The target was the UPF0235 protein Lisr_2582 from Legionellales, or possibly one domain of it. The site combined an N-terminal strand with helical segments from both ends of the chain, and the binder was a 119-residue nanobody, numbered sequentially. All structures and outcomes described here were computed, and none was measured.

Target sequence: MSSQADNDWYKILTDGIELFLYIKPGSKKNEIIGLHAGKLKIKVNSPPQEGKANKVLIKFLSSKCNIPRSRFILRKGENSRIKTLFIHCEPRQIFSALKKDLLNL

Starting nanobody: QVQLVESGGGLVQAGGTLKLSCAASGSIGSNYQLAWYRQAPGKQRELVASIVSESNTAYADSVKGRFTISKDNAENTLYLRMNSLKPEDTAVYYCKAARLFGDPEDDYWGQGTQVTVSS

Structure prediction before any mutation:
């Protein structure tokens, strides 16, 4: 479980958590795939066009974690498949929400 | 099952330095977030610092630049080096170990060590 999840895909801060993501657009559904090169890989149901994937990604994670979209800040990678996403939340909320997706890898 | 025992507390004058240790009876490797909390008289227990790895640490604003959290995986020990101590740092300091994907009721806590900073 967390031997695959190495601690590289996130950073815990006092006011939230940063996630380091690898995004694959053009998928049939939104899905957390697992870890890829030390990043959390997520497929998004979005055209490959830049900008559209970011909105779909944040909406997906907001719903998955039950955290309002206003708490999400895209810090790096607006036009890149490699992204840094900050979330104003208690970090355990993220681990709880992603437990099944990451423990079943 | 993990047991945590803090040590290194004591009385120190303002401006002084103190190093706290938390010895764990079991493995506290990469699956754990380790942390120091403190509780001053009449106040709620508050997070001081946490660590998952050398590159993944966090500090309360009130201690940034003065305190350093670290761990030694070979010794199963968590540390807190406290520099430039102030009277408001006076508290009982608690060690905590939590599995990243675990439930809060399964977190391990030490019994605490008193730090008193005199002016």
């Amino acid at each position: 479980m967390s031997s695959q999840a190495d601690n590289d895909w996130y950073k815990i801060l006092t006011d939230g958590i940063e996630l380091f993501l690898y995004i694959k657009p053009g998928s049939k559904k939104n899905e957390i795939i697992g870890l890829h090169a030390g990043k959390l890989k997520i497929k998004v149901n979005s055209p490959p066009q830049e900008g559209k994937a970011n909105k779909v990604l944040i909406k997906f994670l907001s719903s998955k974690c039950n955290i309002p979209r206003s708490r999400f800040i895209l810090r790096k990678g607006e036009n890149s498949r490699i992204k840094t996403l900050f979330i104003h939340c208690e970090p355990r909320q993220i681990f709880s929400a992603l437990k099944k997706d990451l423990l079943n890898l | 099952q993990v047991q945590l025992v803090e040590s290194g507390g004591g009385l120190v004058q303002a401006g002084g330095t103190l190093k706290l240790s938390c010895a764990a009876s079991g493995s506290i490797g990469s699956n754990y977030q380790l942390a120091w909390y403190r509780q001053a008289p009449g106040k709620q227990r508050e997070l001081v610092a946490s660590i998952v790895s050398e590159s993944n640490t966090a500090y309360a604003d009130s201690v940034k630049g003065r305190f350093t959290i670290s761990k030694d995986n070979a010794e199963n020990t968590l540390y807190l080096r406290m520099n430039s101590l102030k009277p408001e740092d006076t508290a009982v300091y608690y060690c905590k170990a939590a599995r990243l994907f675990g439930d809060p009721e399964d977190d391990y806590w030490g019994q605490g060590t008193q730090v008193t900073v005199s002016s």

The starting design, which served as the first lead, placed CDR1 and CDR2 against the target's N-terminal segment and CDR3 against its C-terminal helix. Mutations below are all in the binder, and their contact partners are in the target.

The first step combined S30Y and A58N. Ser30 in CDR1 had made a backbone hydrogen bond to Asn7, and Ala58 in CDR2 had rested on Leu13. The result was a large predicted loss, with no reliable binding pose. Both mutations enlarged small residues, so crowding was possible.

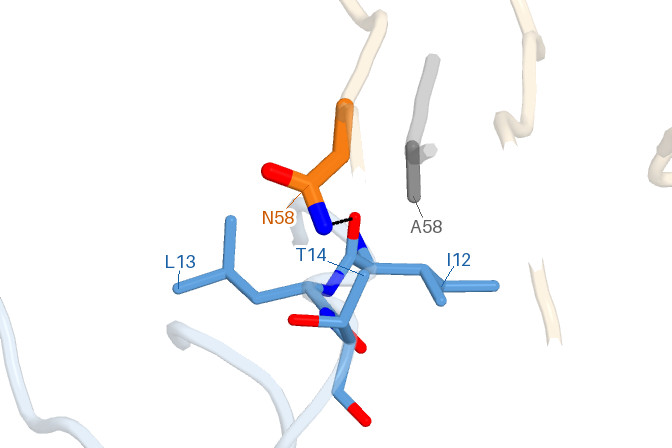
A58N near target Ile12, Leu13 and Thr14, with the old side chain in gray, the new one in orange and target residues in blue. These views use one predicted model apiece and draw its polar contacts as dashes; the text follows the consensus of the predictions, so the two can differ.

S55Y, N56Q, A58S and D107Y came next. Ser55 had made a backbone hydrogen bond to Lys11. Asn56 had lain against Lys11 while hydrogen-bonding to the backbone of Tyr10 and Ile12, Ala58 had met Leu13, and Asp107 in CDR3 had formed a salt bridge with Arg92. A large predicted loss followed, and the complex became uncertain. Glutamine may have carried its amide too far for the strand, while tyrosine at 107 lacked the charge to pair with Arg92.

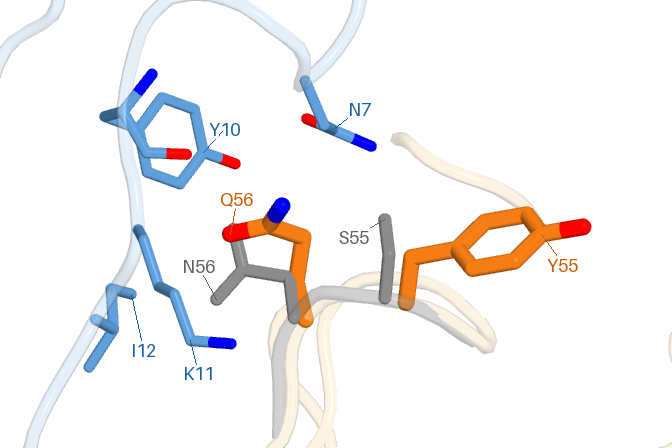
N56Q and S55Y overlaid on the earlier pose, near target Asn7, Tyr10, Lys11 and Ile12.

F101L and G102R altered CDR3. Phe101 had packed against Phe95, Lys99, Leu102 and Leu103, with a backbone hydrogen bond to Lys99, whereas Gly102 had only grazed Arg92. The pair gave a predicted loss. Leu101 retained just Phe95 and Leu102, suggesting that it covered the hydrophobic patch less well than a ring. Binder Arg102 made a backbone hydrogen bond to Arg92 and Leu100 gained packing there, but the hydrogen bonds from Asn31 to Ser2, Ser55 to Lys11 and Asn56 to Ile12 disappeared.

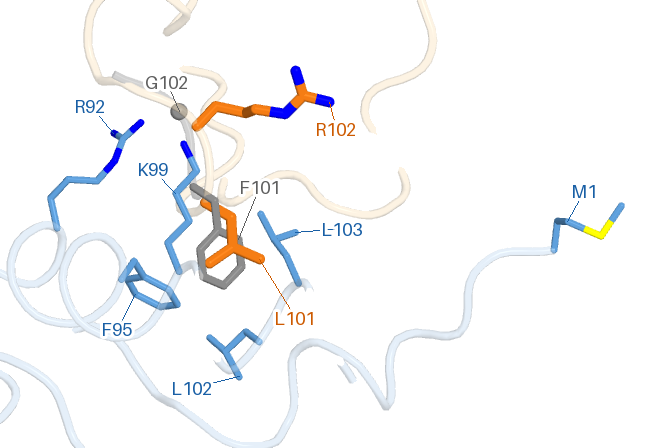
F101L and G102R with target Arg92, Phe95, Lys99, Leu102 and Leu103.

S30A and D107R replaced the serine bonded to Asn7 and the aspartate paired with Arg92. The predicted loss was large, and no dependable pose remained. Charge reversal beside Arg92 was the likelier cause, since alanine could in principle have kept a backbone bond.

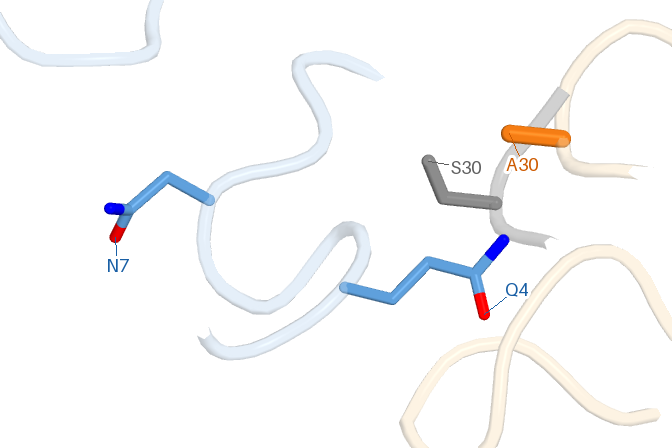
S30A near target Gln4 and Asn7.

A58N was then paired with Y59W, changing the alanine on Leu13 and a tyrosine at the fringe of Thr14. This produced a predicted loss. Asn58 packed against both Ile12 and Leu13, and Trp59 stayed peripheral. The added contact may have been a poor match, as it set a polar amide against two hydrocarbon side chains.

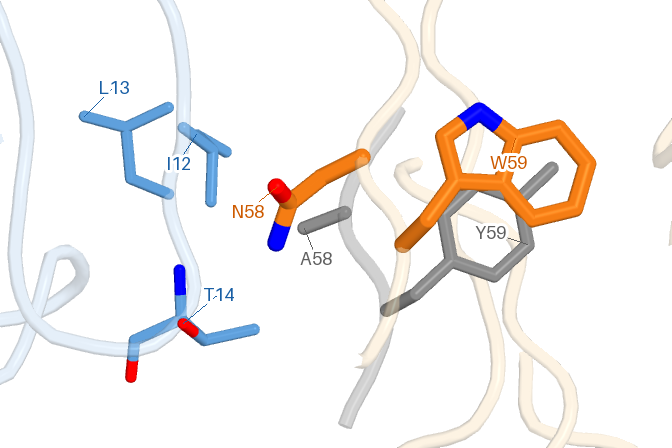
A58N and Y59W beside target Ile12, Leu13 and Thr14.

The next step made Q33R and F101Y. Gln33 in CDR1 had scarcely reached Ile12, while Phe101 had covered the patch around Phe95. A predicted gain made this variant the current lead. Arg33 packed on Ile12 and formed a salt bridge with Glu90. Tyr101 kept Phe95, Leu103 and both interactions with Lys99, though not Leu102, and Gly102 gained a backbone hydrogen bond to Arg92. Arginine's long, charged side chain plausibly suited the neighboring hydrophobic and acidic residues, but the mutations were not tested separately.

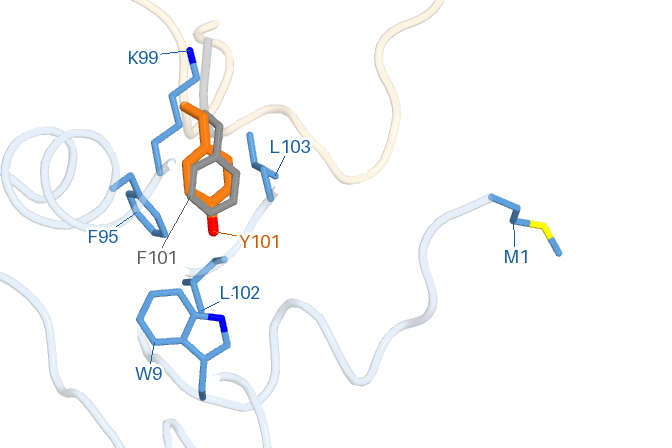
F101Y with target Trp9, Phe95, Lys99, Leu102 and Leu103.

R33I, V52L, N56S and G102T were applied to that lead. They affected Arg33's contacts with Ile12 and Glu90, Val52's packing on Asn7 and Tyr10, Asn56's bonds to the strand and Gly102's bond to Arg92. They brought a large predicted loss and left the binder without a credible placement. With so much disturbed, no single cause stood out.

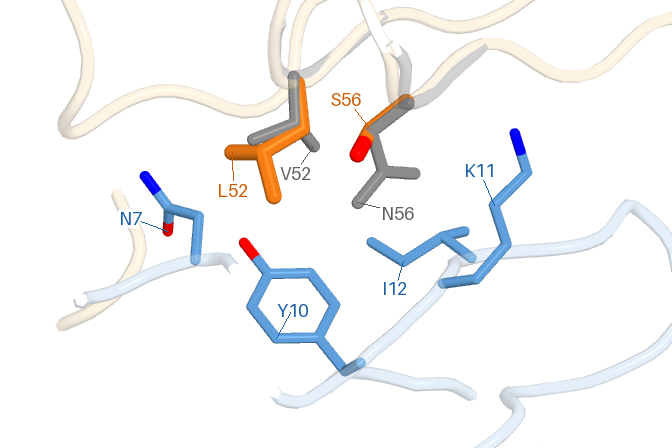
N56S and V52L overlaid on the earlier pose, near target Asn7, Tyr10, Lys11 and Ile12.

N56S was also tried with T57S, at a threonine that had brushed Lys11 and Ile12. These two shortened side chains caused a large predicted loss, with no settled pose. Serine was probably too short to reproduce Asn56's hydrogen bonds, although Thr57 may also have supported the loop.

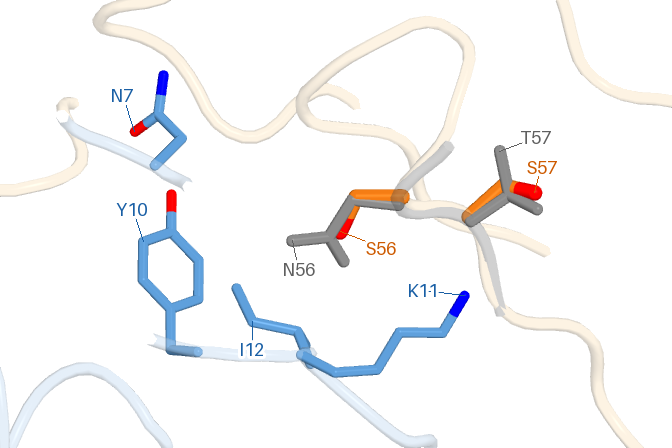
N56S and T57S overlaid on the earlier pose, beside target Tyr10, Lys11 and Ile12.

Another step introduced S30E, R33S, Y59R and G102V. In the current lead, Ser30 had hydrogen-bonded to Ser2, Arg33 had engaged Ile12 and Glu90, Tyr59 had skimmed Thr14, and Gly102 had bonded to Arg92. The outcome was a large predicted loss without a trustworthy complex. Serine lacked arginine's reach, and valine may have restricted a backbone shape available to glycine.

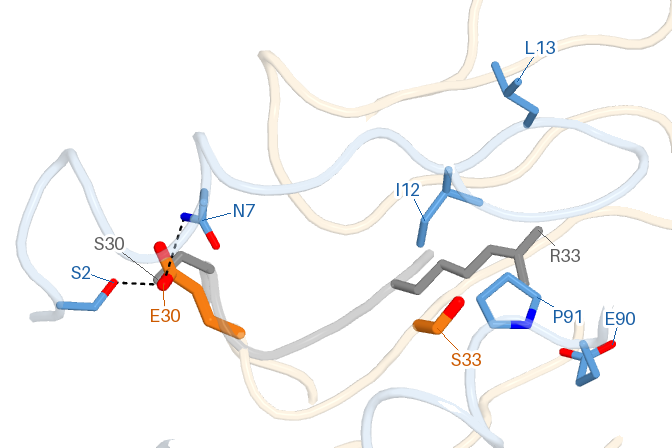
S30E and R33S with target Ser2, Asn7, Ile12 and Glu90.

S55T, N56K, Y59F and D107E changed two residues bonded to the strand, the tyrosine near Thr14 and the partner of Arg92. Together they gave a large predicted loss, and the pose was unresolved. Three were conservative, but lysine removed the amide at 56 and put a positive charge near Lys11, making it a plausible contributor.

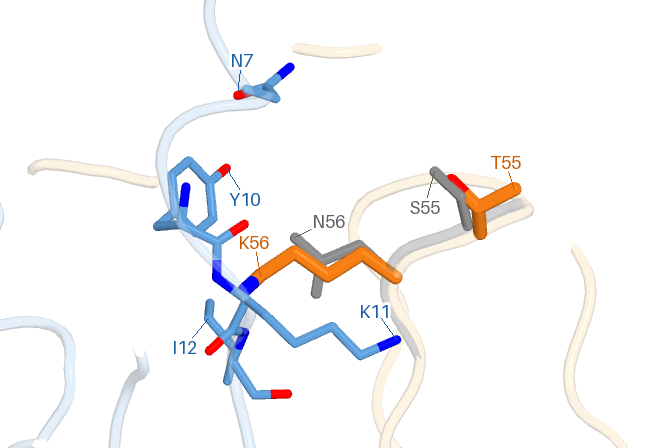
N56K and S55T overlaid on the earlier pose, beside target Tyr10, Lys11 and Ile12.

N56V and P104L replaced the strand-bonding asparagine and a CDR3 proline that had packed on Arg92. A large loss was predicted, with no convincing pose. Valine's side chain could not form hydrogen bonds, and removing the proline may have loosened CDR3.

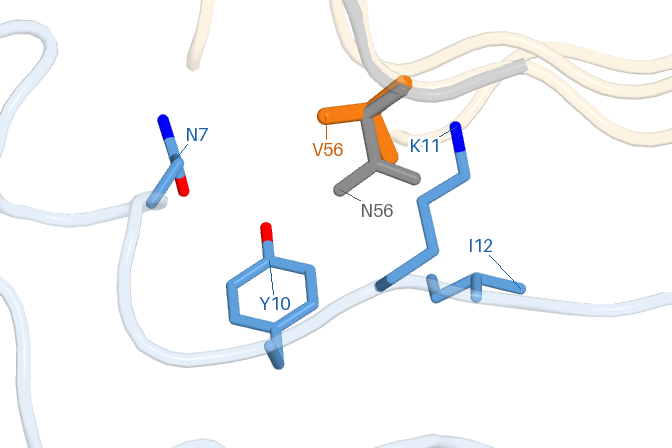
N56V overlaid on the earlier pose, near target Asn7, Tyr10, Lys11 and Ile12.

Y59H and D103Q involved two residues at the rim, where Tyr59 had lightly touched Thr14 and Asp103 had lightly touched Arg92. The variant showed a predicted gain and became the current lead, retaining Arg33 and Tyr101. His59 and Gln103 remained just as peripheral, so the contacts did not explain the gain.

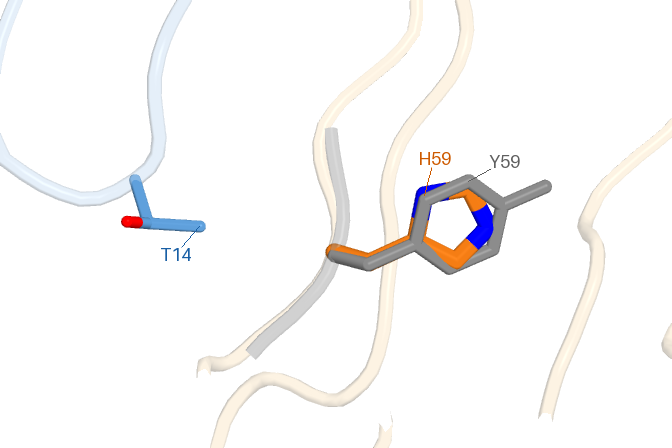
Y59H near target Thr14.

G102E and D107E changed two partners of Arg92, one bonded through the backbone and one through a salt bridge. The predicted loss was large, and the binder could not be placed reliably. Negative charge alone was evidently insufficient. The loop may have needed glycine's flexibility, aspartate's shorter reach, or both.

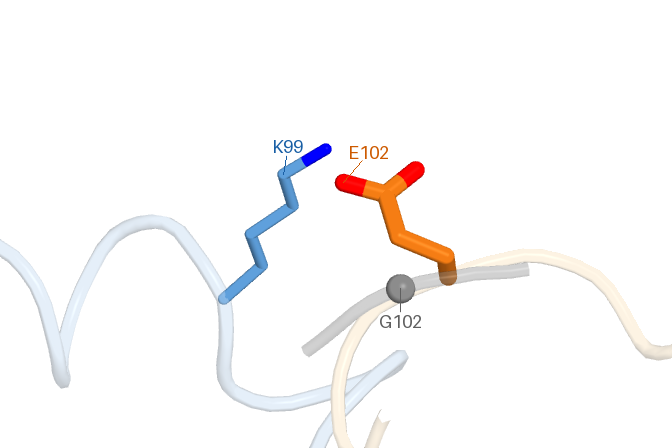
G102E near target Lys99.

V52L and T57M enlarged the valine against Asn7 and Tyr10 and the threonine bordering Lys11 and Ile12. This led to a large predicted loss, with no well-defined pose. Extra bulk may have kept CDR2 from lying close to the strand.

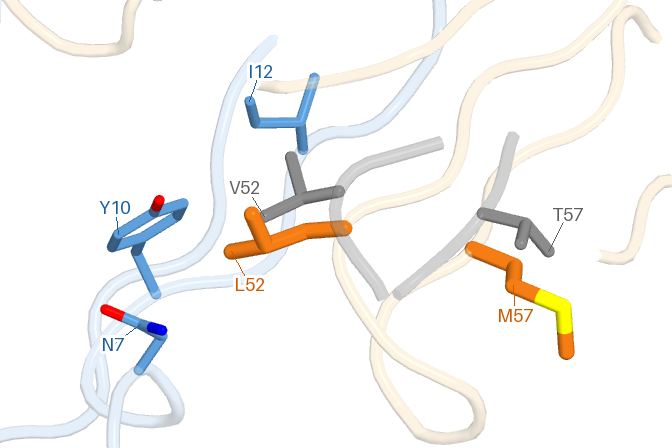
V52L and T57M with target Asn7, Tyr10 and Ile12.

R33W, S53H, N56W and P104V followed. Arg33 had contacted Ile12 and Glu90, Ser53 had grazed Gln4, Asn56 had bonded to the strand, and Pro104 had rested on Arg92. The step ended in a large predicted loss and an uncertain complex. The three new rings may have crowded the interface while displacing useful polar groups.

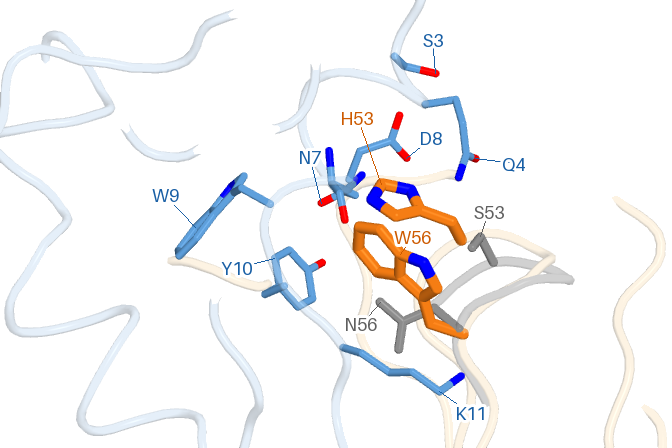
N56W and S53H overlaid on the earlier pose, near target Gln4, Asn7, Tyr10 and Lys11.

T57V and Q103L made two marginal residues hydrophobic, Thr57 near Lys11 and Ile12 and Gln103 near Arg92. They produced a large predicted loss, although a pose persisted. Val57 merely grazed Lys11 and Leu103 of the binder grazed Arg92, while Ser55 lost its bond to Lys11 and Tyr101 lost its packing on target Leu103. These indirect changes suggested that one or both loops had shifted.

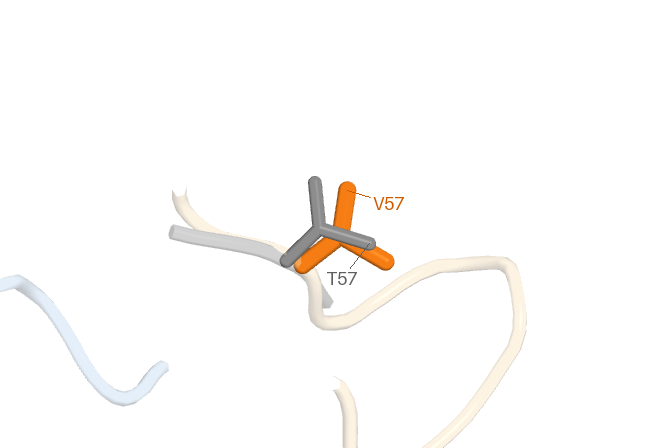
T57V, with no target residue close enough to be drawn.

I28L, S55D, A98S and R99N spanned all three CDRs. Ile28 had made no stable target contact, Ser55 had bonded to Lys11, and binder Ala98 and Arg99 had only skirted Arg92. The combination gave a predicted gain and became the current lead. Asn99 formed a backbone hydrogen bond to Arg92, Leu28 remained out of contact, and Ser98 stayed marginal. Asp55 only brushed Gln4 and Lys11, and the Arg33 salt bridge with Glu90 was lost. Removing a positive charge near Arg92 may have helped, although no mutation was isolated.

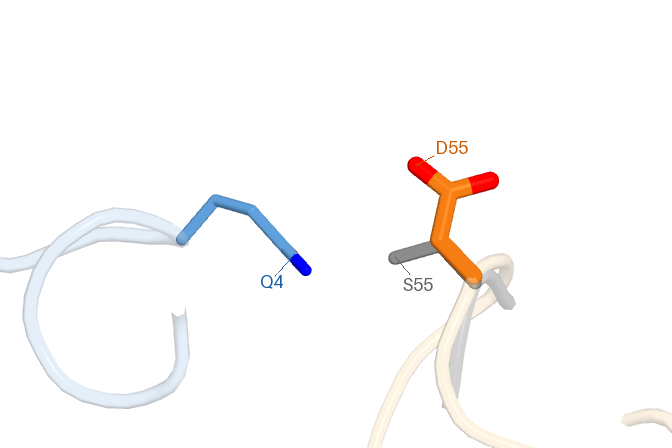
S55D near target Gln4.

This variant was the best overall, with a large predicted gain over the start and a confidently modelled interface. It carried I28L, Q33R, S55D, Y59H, A98S, R99N, F101Y and D103Q. Its contacts also included framework Leu47 on Thr14 and Leu100 against Tyr10, Ile12 and Phe95.

Final nanobody: QVQLVESGGGLVQAGGTLKLSCAASGSLGSNYRLAWYRQAPGKQRELVASIVSEDNTAHADSVKGRFTISKDNAENTLYLRMNSLKPEDTAVYYCKASNLYGQPEDDYWGQGTQVTVSS

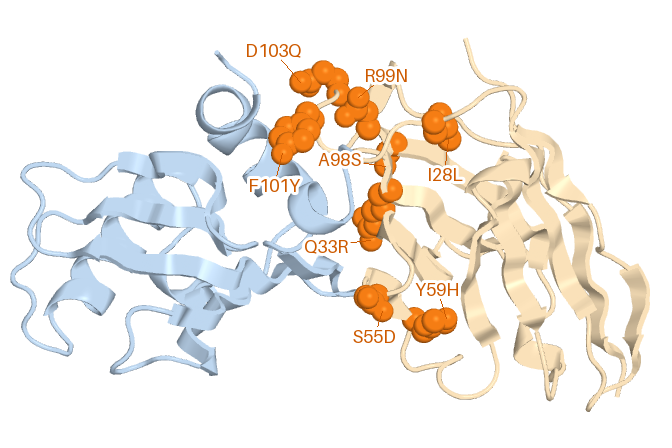
The final complex, with the target in pale blue, the binder in pale orange and side chains that differ from the start as orange spheres.

Overall, the predictions favored a binder that held three parts of the target. Along the strand from Tyr10 to Leu13, they favored asparagine at binder position 56 to hydrogen-bond with the backbone, supported by compact Val52, Thr57 and Ala58. Every variant lacking Asn56 lost its pose. Arg33 packed on Ile12, although its salt bridge appeared dispensable, and small Ser30 lay near Asn7. On the helical patch of Phe95, Lys99 and Leu103, they favored an aromatic ring at 101 with Leu100 alongside. Around target Arg92, they favored aspartate at 107, proline at 104, glycine at 102 and neutral polar residues at 99 and 103.

The predictions disfavored replacing Asn56 or Asp107 even with close relatives, adding bulk at 30, 52, 58 or 102, and making 57 and 103 hydrophobic together. Because every step combined mutations, these preferences remained inferences, best supported where the same position recurred in several predicted losses.